Substitutions in a nanobody against a nuclear transport factor 2 family protein

The target is a nuclear transport factor 2 family protein from Actinomycetota.

Target sequence: MAEPEIERLLARYCQRCDDGDWEAFAELFAVDARFVVMGRTSEGRAAIRAFLEGSMPPERRGKHLIAQSDVEVDASGDTAFAVTDFTFVAKVDGGYAITSAGRYHDDLRRDAGGEWRFARREIRFL

Starting nanobody, numbered sequentially along the chain: QVQLQESGGGLVQAGGSLRLSCAASGSISNIDGAGWYRQAPGKQREFVAISIGKSTDSAGSVKGRFTISRDNAKNTVYLQMNSLEPEDTAVYYCNVKYLAREYWGQGTQVTVSA

Predicted starting complex, target first:
Amino acid sequence: MAEPEIERLLARYCQRCDDGDWEAFAELFAVDARFVVMGRTSEGRAAIRAFLEGSMPPERRGKHLIAQSDVEVDASGDTAFAVTDFTFVAKVDGGYAITSAGRYHDDLRRDAGGEWRFARREIRFL
Amino acid sequence: QVQLQESGGGLVQAGGSLRLSCAASGSISNIDGAGWYRQAPGKQREFVAISIGKSTDSAGSVKGRFTISRDNAKNTVYLQMNSLEPEDTAVYYCNVKYLAREYWGQGTQVTVSA
């Protein structure tokens, strides 16, 4: 049953990023994964962690909220594609606001140990 | 409303430097991201540099030569362009994301002569 495990992976990205748990966050990605945002690509787990950690200093942290993902698991059962709408809520003067929104386009891969990981995540902002 | 105006382009000899500026007509504090893109005649627009939070990076073709930076007090995004090559000739556009909205400048021409 791949979809519940995939949904857990997608949720963990949000939670670990929001918490600044960068070691556990990096483990969500395959060693050779790619992360694409605003035309820039990070290649490899270490580069992805470094970029996301730098992009989310403590004063910018908030909450990534995701809608239900549209998940398609390949016939092999070892790869999948997911499309997920997201919003990012952060503290602003006088309360909280949506400061970012968009769509994740994900290629997912099950490793030899049975763990689902991001092979590629692309962020397309609203 | 945020409006962006690029400046600092022009004609420069190969090996030279330019600093592009992108002035915003409003506050750009707490921006989600800023970037520079370029388009040469007959080609698709391509990524040049990005700044999100404390992270910055440049495209592989300009890495080490071009650096993006920001000055929030002046509401301005910069692109420092060093060791320019004729292949860098293009119209350069700045892009800013602010409060879940995306803004683009009108572009500034950079021409690098041999």
């Amino acid at each position: 049953m791949a979809e519940p495990e995939i949904e857990r992976l997608l949720a963990r990205y949000c939670q670990r990023c929001d918490d600044g748990d960068w070691e556990a966050f990096a483990e969500l990605f395959a060693v050779d994964a790619r992360f694409v945002v605003m035309g820039r690509t990070s290649e490899g787990r270490a580069a992805i962690r470094a970029f996301l950690e730098g992009s989310m200093p403590p004063e910018r942290r908030g909450k990534h909220l995701i809608a239900q993902s549209d998940v398609e698991v390949d016939a092999s059962g070892d790869t999948a594609f997911a499309v997920t709408d997201f919003t990012f809520v952060a503290k602003v003067d006088g309360g909280y606001a949506i400061t970012s929104a968009g769509r994740y386009h994900d290629d997912l891969r099950r490793d030899a140990g049975g763990e689902w990981r991001f092979a590629r995540r692309e962020i397309r902002f609203l | 409303q945020v409006q962006l105006q690029e400046s600092g382009g022009g004609l420069v000899q190969a090996g030279g430097s330019l600093r592009l500026s992108c002035a915003a007509s409003g506050s750009i504090s707490n921006i989600d991201g800023a970037g520079w893109y370029r388009q040469a005649p007959g080609k698709q627009r391509e990524f040049v540099a990005i700044s999100i939070g404390k992270s910055t990076d440049s495209a592989g073709s300009v890495k080490g030569r071009f650096t993006i930076s920001r000055d929030n007090a002046k509401n301005t995004v910069y692109l420092q362009m060093n060791s320019l090559e004729p292949e860098d000739t293009a119209v350069y556009y700045c892009n800013v994301k602010y409060l879940a909205r995306e803004y683009w400048g009108q572009g500034t021409q950079v021409t690098v002569s041999a």

All structures and binding changes described here are computed predictions, not experimental observations.

The first mutant combines Ile50→Trp and Lys54→Ser in the binder's CDR2 with Ala100→Gln in CDR3. Ile50 rests against the target's Met38, Arg40 and Phe51. Lys54 lies on the target's Pro57 and shares a backbone hydrogen bond with its Gly54, while Ala100 touches its Ser100 and bonds to its Thr99, backbone to backbone. The interface after these substitutions is predicted to be far less stable. No reliable bound arrangement emerges. Tryptophan may be too bulky, but the three effects cannot be separated. The starting sequence remains the working design.

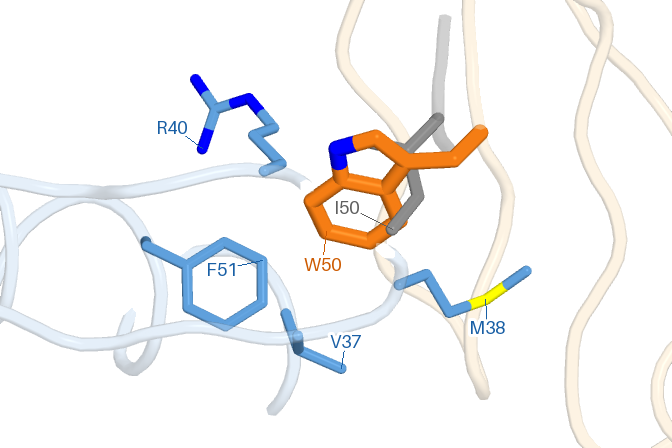
Ile50→Trp beside the target's Val37, Met38, Arg40 and Phe51, with the old side chain gray, the new one orange and target residues blue. In every panel, a dashed line is a polar contact in that particular model; the text counts only contacts that most of the models share.

The next mutant is Glu102→Gln in CDR3, where the glutamate has no lasting contact with the target. What this does to predicted binding is improve it greatly. Gln102 forms a hydrogen bond to the backbone of the target's Leu126. The likely reason is that an amide can donate a hydrogen bond where a carboxylate cannot, and removing a negative charge near the end of the target chain may also help. This mutant becomes the working design.

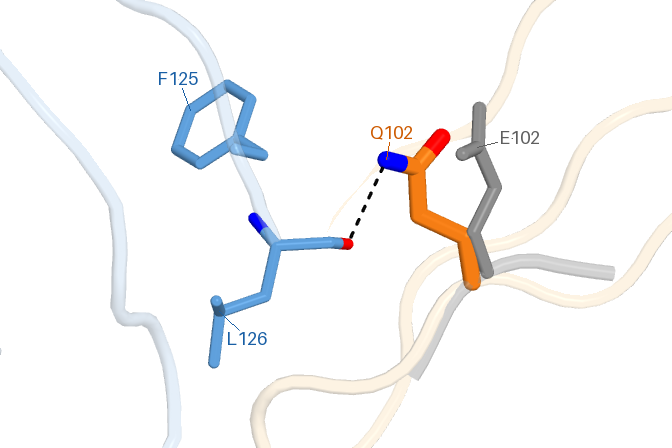
Glu102→Gln with the target's Phe125 and Leu126.

Asn95→Tyr replaces a CDR3 residue that only grazes the target's Met38. Modelled engagement of the target wanes. Tyr95 does settle against Met38, but the binder's Ile52 and Lys97 lose that residue, and Ile50 loses the target's Val37. The ring seems to gain its contact by displacing its neighbours, and it is not kept.

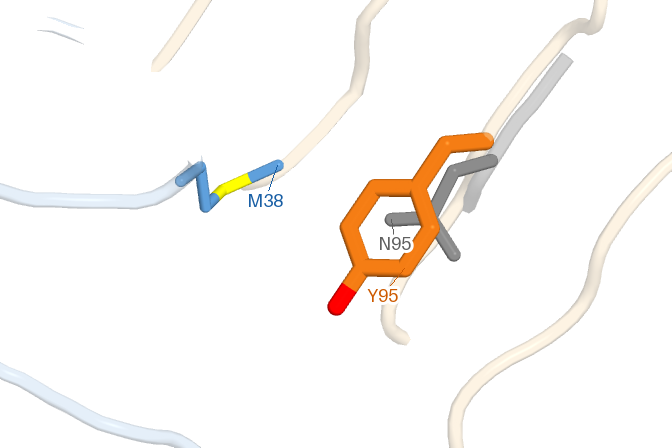
Asn95→Tyr with the target's Met38.

Now take Ser55→Val, Lys97→Leu and Gln102→Glu together. The binder's Ser55, in CDR2, sits against the target's helical Phe51, Gly54 and Ser55, hydrogen bonding to the backbone of Phe51 and Ser55. Lys97, in CDR3, touches the target's Met38 and Phe125, and Gln102 bonds to its Leu126. The short version: likely worse binding. Val55 retains the packing without the hydrogen bonds, Leu97 keeps only Phe125, and Glu102 trades its bond for contact with Phe125. Undoing the earlier gain at 102 is a plausible cause, though not an isolated one. The working design stands.

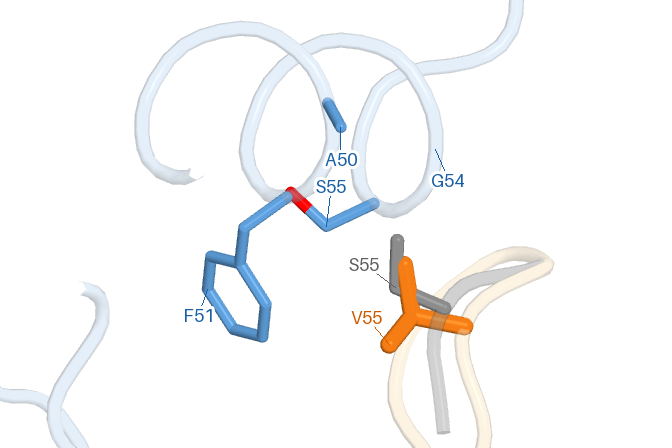
Ser55→Val with the target's Ala50, Phe51, Gly54 and Ser55.

Another mutant joins Lys54→Arg, Ser55→Val and Asn95→Lys. The old Lys54 and Ser55 hold the target's stretch from Phe51 to Pro57, and Asn95 skims its Met38. In silico, this set should raise affinity. Arg54 keeps the lysine's contacts and adds a salt bridge to the target's Glu59, Val55 packs where serine did, and Lys95 still hardly reaches Met38. Elsewhere, the binder's Asp32 pairs with the target's Arg60 and Lys97 bonds to its Ser100, although Ile50 loses several contacts. The added polar interactions may contribute, but no single substitution can take the credit. All three enter the working design.

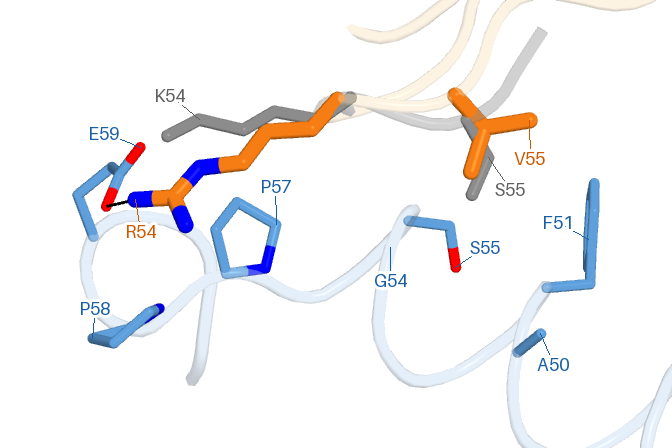
Ser55→Val and Lys54→Arg along the target's Phe51, Gly54, Ser55, Pro57 and Glu59.

Lys97→Phe changes a residue that now hydrogen bonds to the target's Ser100 and leans on its Phe125. If it is introduced, binding is expected to weaken. Phe97 touches both residues but cannot form the hydrogen bond. In these surroundings the ring apparently does not repay that loss, so the working design keeps lysine.

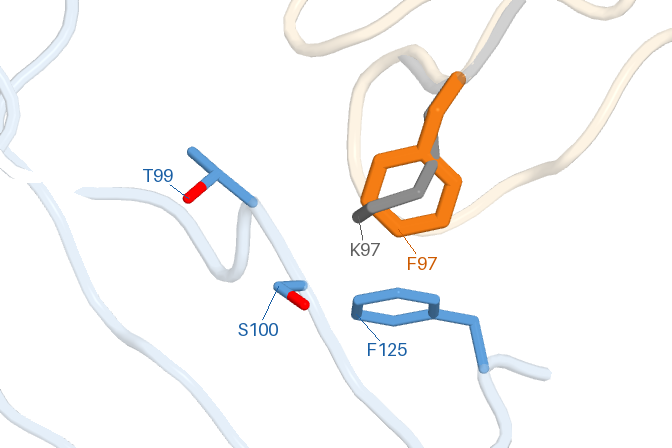
Lys97→Phe with the target's Thr99, Ser100 and Phe125.

Gly53→Asp adds a side chain in CDR2, where glycine lightly brushes the target's Gly54, Ser55, Pro57 and Arg60. The resulting interface is plausibly much less stable, and the model finds no dependable way to seat the binder. The loop may have no room for a side chain here, or may need a backbone shape that glycine adopts most easily. Gly53 stays.

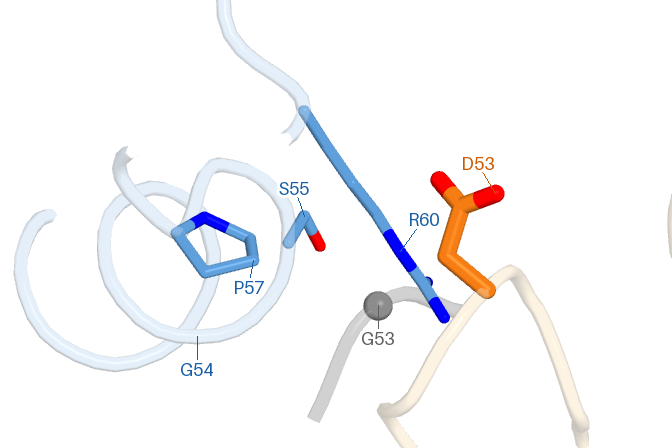
Gly53→Asp with the target's Gly54, Ser55, Pro57 and Arg60.

Consider Ile50→Asn, Ile52→Val and Leu99→Ile. Ile50 contacts the target's Met38, Ile52 its Phe51 and Ser55, and Leu99 in CDR3 only skirts its Val92 and Ala97 through Thr99. The predicted effect, relative to the working design, is to reduce binding sharply. Again no trustworthy complex forms. Making one isoleucine polar and shortening the other probably erodes a nonpolar patch, though a role for Ile99 cannot be excluded. None is carried forward.

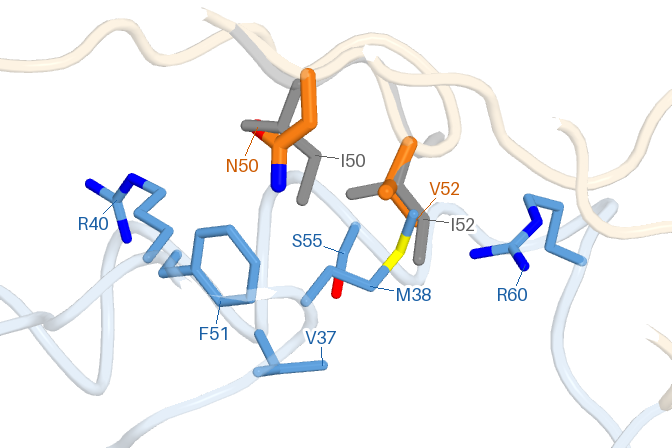
Ile50→Asn and Ile52→Val, laid onto the earlier design's pose, near the target's Val37, Met38, Arg40, Phe51, Ser55 and Arg60.

Asp57→Asn alters a CDR2 residue that lies against the target's Arg40 and forms a salt bridge with it. Computed engagement falls steeply. Asn57 still touches Arg40 and hydrogen bonds to it, but the ion pair is gone. Because the two side chains are nearly the same shape, the negative charge is probably what matters. Asp57 is retained.

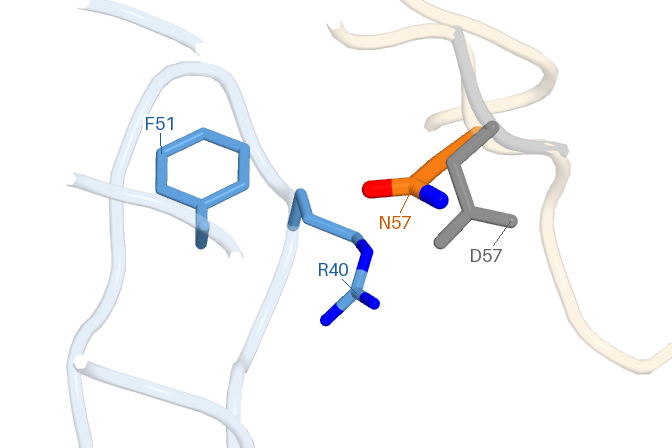
Asp57→Asn with the target's Arg40 and Phe51.

Next come Ala100→Gly and Gln102→Leu. Ala100 nestles against the target's Ile98 and Ser100 while bonding to the backbone of its Thr99. Gln102 touches the target's Phe125 and bonds to the backbone of Phe125 and Leu126. In brief, binding is likely worse. Gly100 keeps the backbone bond but loses the packing, and Leu102 keeps the packing but loses the bonds. Either loss could account for the decline, and both substitutions are dropped.

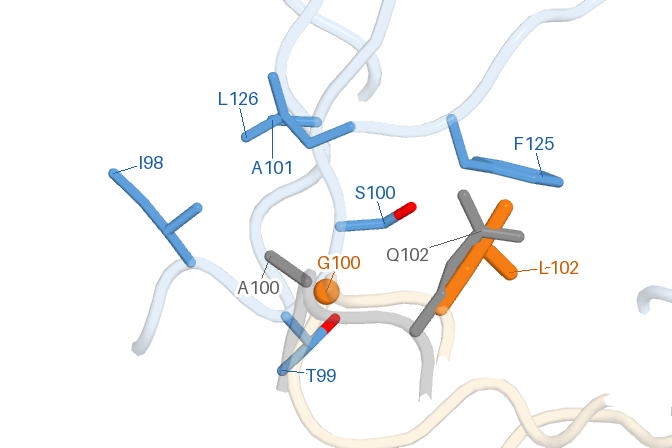
Ala100→Gly and Gln102→Leu with the target's Ile98, Thr99, Ser100, Phe125 and Leu126.

The following mutant carries Ile52→Trp, Arg54→Asn and Leu99→Gln. Ile52 meets the target's Phe51 and Ser55, Arg54 its Gly54, Pro57 and Glu59, and Leu99 has only glancing contacts. By calculation, these should lower affinity substantially. Trp52 reaches the target's Met38, Phe51 and Phe125, Asn54 retains only the backbone bond, and Gln99 remains peripheral. The binder's Ala100 also loses its bond to the target's Thr99. The large ring may shift the binder, and asparagine may be too short to cover Pro57. The working design is unchanged.

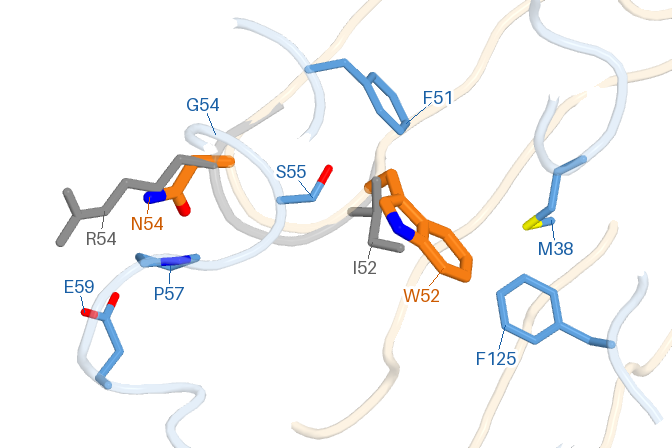
Ile52→Trp and Arg54→Asn with the target's Met38, Phe51, Gly54, Ser55, Pro57, Glu59 and Phe125.

Arg54→Phe, on its own, replaces the residue that bonds to the target's Gly54, covers Pro57 and pairs with Glu59. With this substitution, binding is predicted to weaken greatly. Phe54 keeps Gly54 and Pro57, but the Glu59 salt bridge disappears, as does the one between the binder's Asp32 and the target's Arg60. A broad, rigid ring may fit poorly here and disturb nearby contacts. It is not adopted.

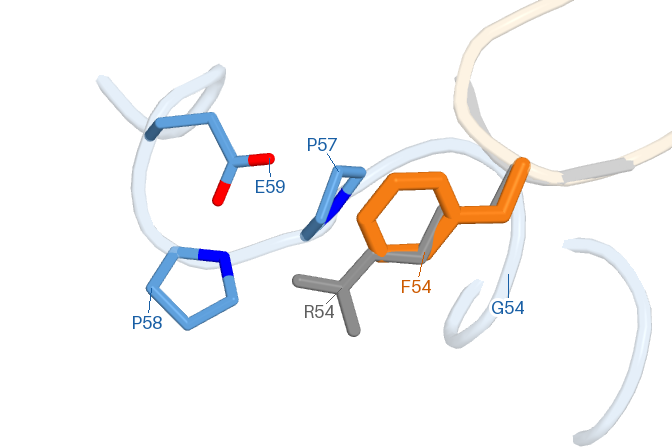
Arg54→Phe with the target's Gly54, Pro57, Pro58 and Glu59.

Asp57→Trp returns to the partner of the target's Arg40. The modelled interface is far less stable. Trp57 spreads over the target's Val37, Met38, Arg40 and Phe51 and bonds to the Met38 backbone, but has no charge for Arg40. Meanwhile, the framework's Tyr37 loses its own bond to Met38, Phe47 loses the target's Gly39, and Asp32 loses its Arg60. Broader packing seems a poor exchange for these interactions, so aspartate stays.

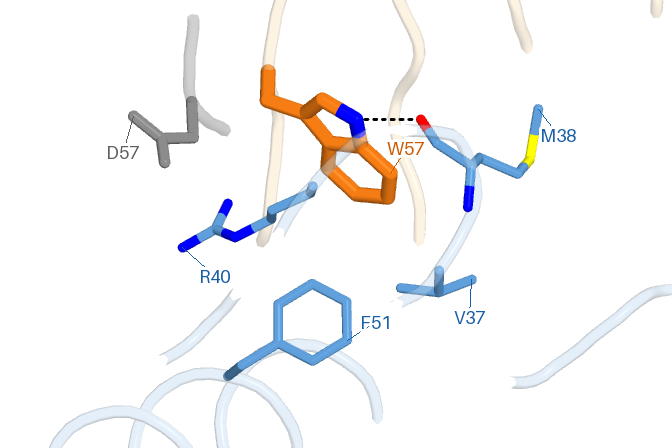
Asp57→Trp with the target's Val37, Met38, Arg40 and Phe51.

Gly33→Met in CDR1 is now paired with Lys97→Phe. Gly33 makes no persistent target contact, while Lys97 bonds to the target's Ser100 and touches its Phe125. What the pair does to predicted binding is improve it. Met33 and Phe97 both pack against the target's Met38 and Phe125. Since Phe97 alone was unfavorable in the same design, Met33 makes the difference, perhaps by filling a gap and completing a hydrophobic cluster. Met33 without Phe97 is untested. Both join the working design.

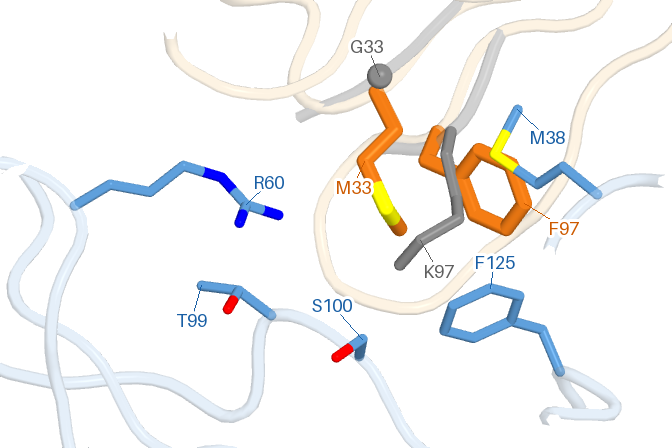
Lys97→Phe and Gly33→Met with the target's Met38, Arg60, Thr99, Ser100 and Phe125.

Arg54→Met again changes the residue facing the target's Gly54, Pro57 and Glu59. Predicted engagement persists essentially unchanged. Met54 preserves the backbone bond and the Pro57 contact without any salt bridge. The Glu59 pairing therefore looks dispensable here, and the contrast with phenylalanine suggests that a long, flexible side chain matters more than charge. With no clear gain, Arg54 remains.

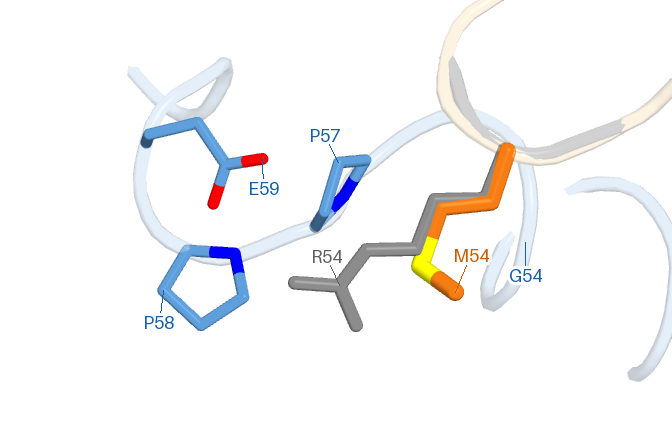
Arg54→Met with the target's Gly54, Pro57, Pro58 and Glu59.

Gly53→Ile and Arg54→Val change adjacent residues, the glycine lying loosely by the target's Gly54, Ser55, Pro57 and Arg60, and the arginine gripping its Gly54, Pro57 and Glu59. The short version: likely much worse binding. Ile53 presses on Ser55, Pro57 and Arg60, while Val54 loses the backbone bond and scarcely meets Gly54. Neighbouring branched side chains may distort the loop, though their shares are unknown. Neither is kept.

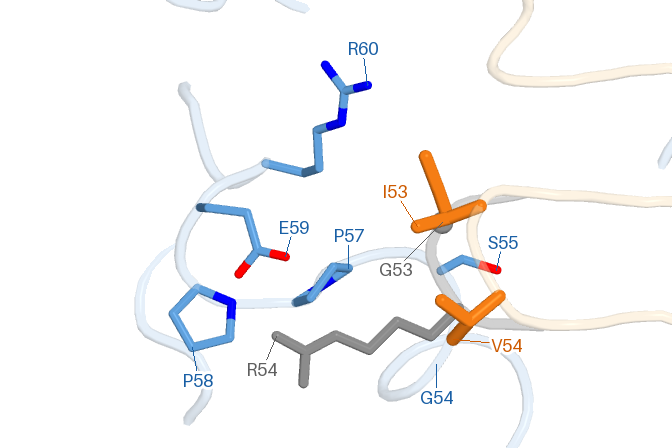
Gly53→Ile and Arg54→Val with the target's Gly54, Ser55, Pro57, Glu59 and Arg60.

Another combination is Ala34→Val, Gly53→Glu and Asp57→Glu. Ala34, in CDR1, grazes the target's Met38, Gly53 sits near its Pro57 and Arg60, and Asp57 pairs with its Arg40. In silico, these should lower affinity considerably. Val34 has no stable contact, Glu53 packs on the target's Ser55, Pro57 and Arg60 and forms a salt bridge with Arg60, and Glu57 preserves the Arg40 pairing. These contacts do not explain the decline, although it fits the poor showing of every mutant that replaces Gly53. The working design stands.

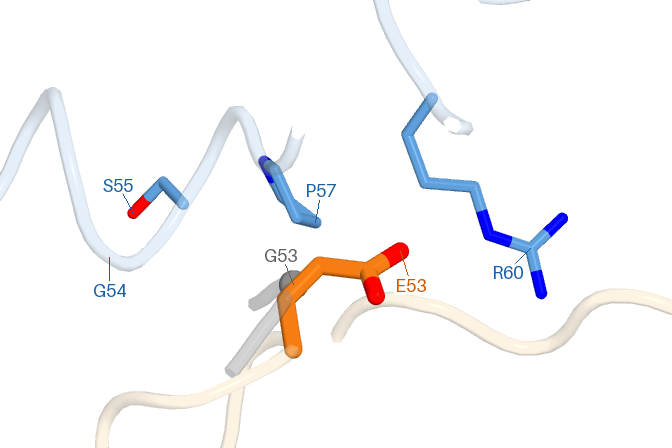
Gly53→Glu with the target's Gly54, Ser55, Pro57 and Arg60.

The best design overall carries Gly33→Met, Lys54→Arg, Ser55→Val, Asn95→Lys, Lys97→Phe and Glu102→Gln. It is predicted to bind far better than the starting nanobody, with a confidently modelled interface.

Final sequence: QVQLQESGGGLVQAGGSLRLSCAASGSISNIDMAGWYRQAPGKQREFVAISIGRVTDSAGSVKGRFTISRDNAKNTVYLQMNSLEPEDTAVYYCKVFYLARQYWGQGTQVTVSA

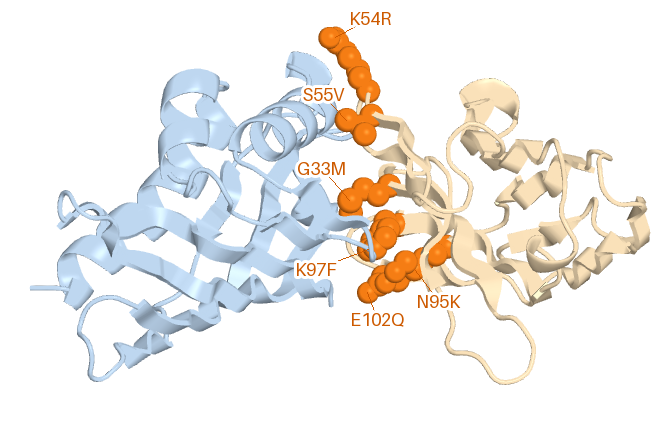
The whole final complex, with the target pale blue, the binder pale orange and side chains that differ from the start as orange spheres.

The predictions favor a binder that covers the target's Met38 and Phe125 with hydrophobic side chains, here Met33 and Phe97 together, with Tyr37 and Ile50 also meeting Met38. They favor a negative charge at binder position 57 for the target's Arg40, a residue that Phe47 also contacts, and a hydrogen-bonding amide at 102 for the backbone of the target's Phe125 and Leu126. Along the target's Phe51 to Pro57, they favor glycine at 53 and a long, flexible side chain such as arginine or methionine at 54, with Ile52 and Val55 packing alongside. The best design also keeps Asp32 opposite the target's Arg60 and Ala100 bonded to the backbone of its Thr99.

The predictions argue against losing the charge at 57, returning glutamate to 102, placing an aromatic ring at 54 or 95, and using Phe97 without Met33. Adding a side chain at 53 also looks unfavorable, as does replacing Ile50 or Ile52, though those isoleucines were changed only in combinations. On this target, new contacts are often a poor bargain when they displace those the binder already has.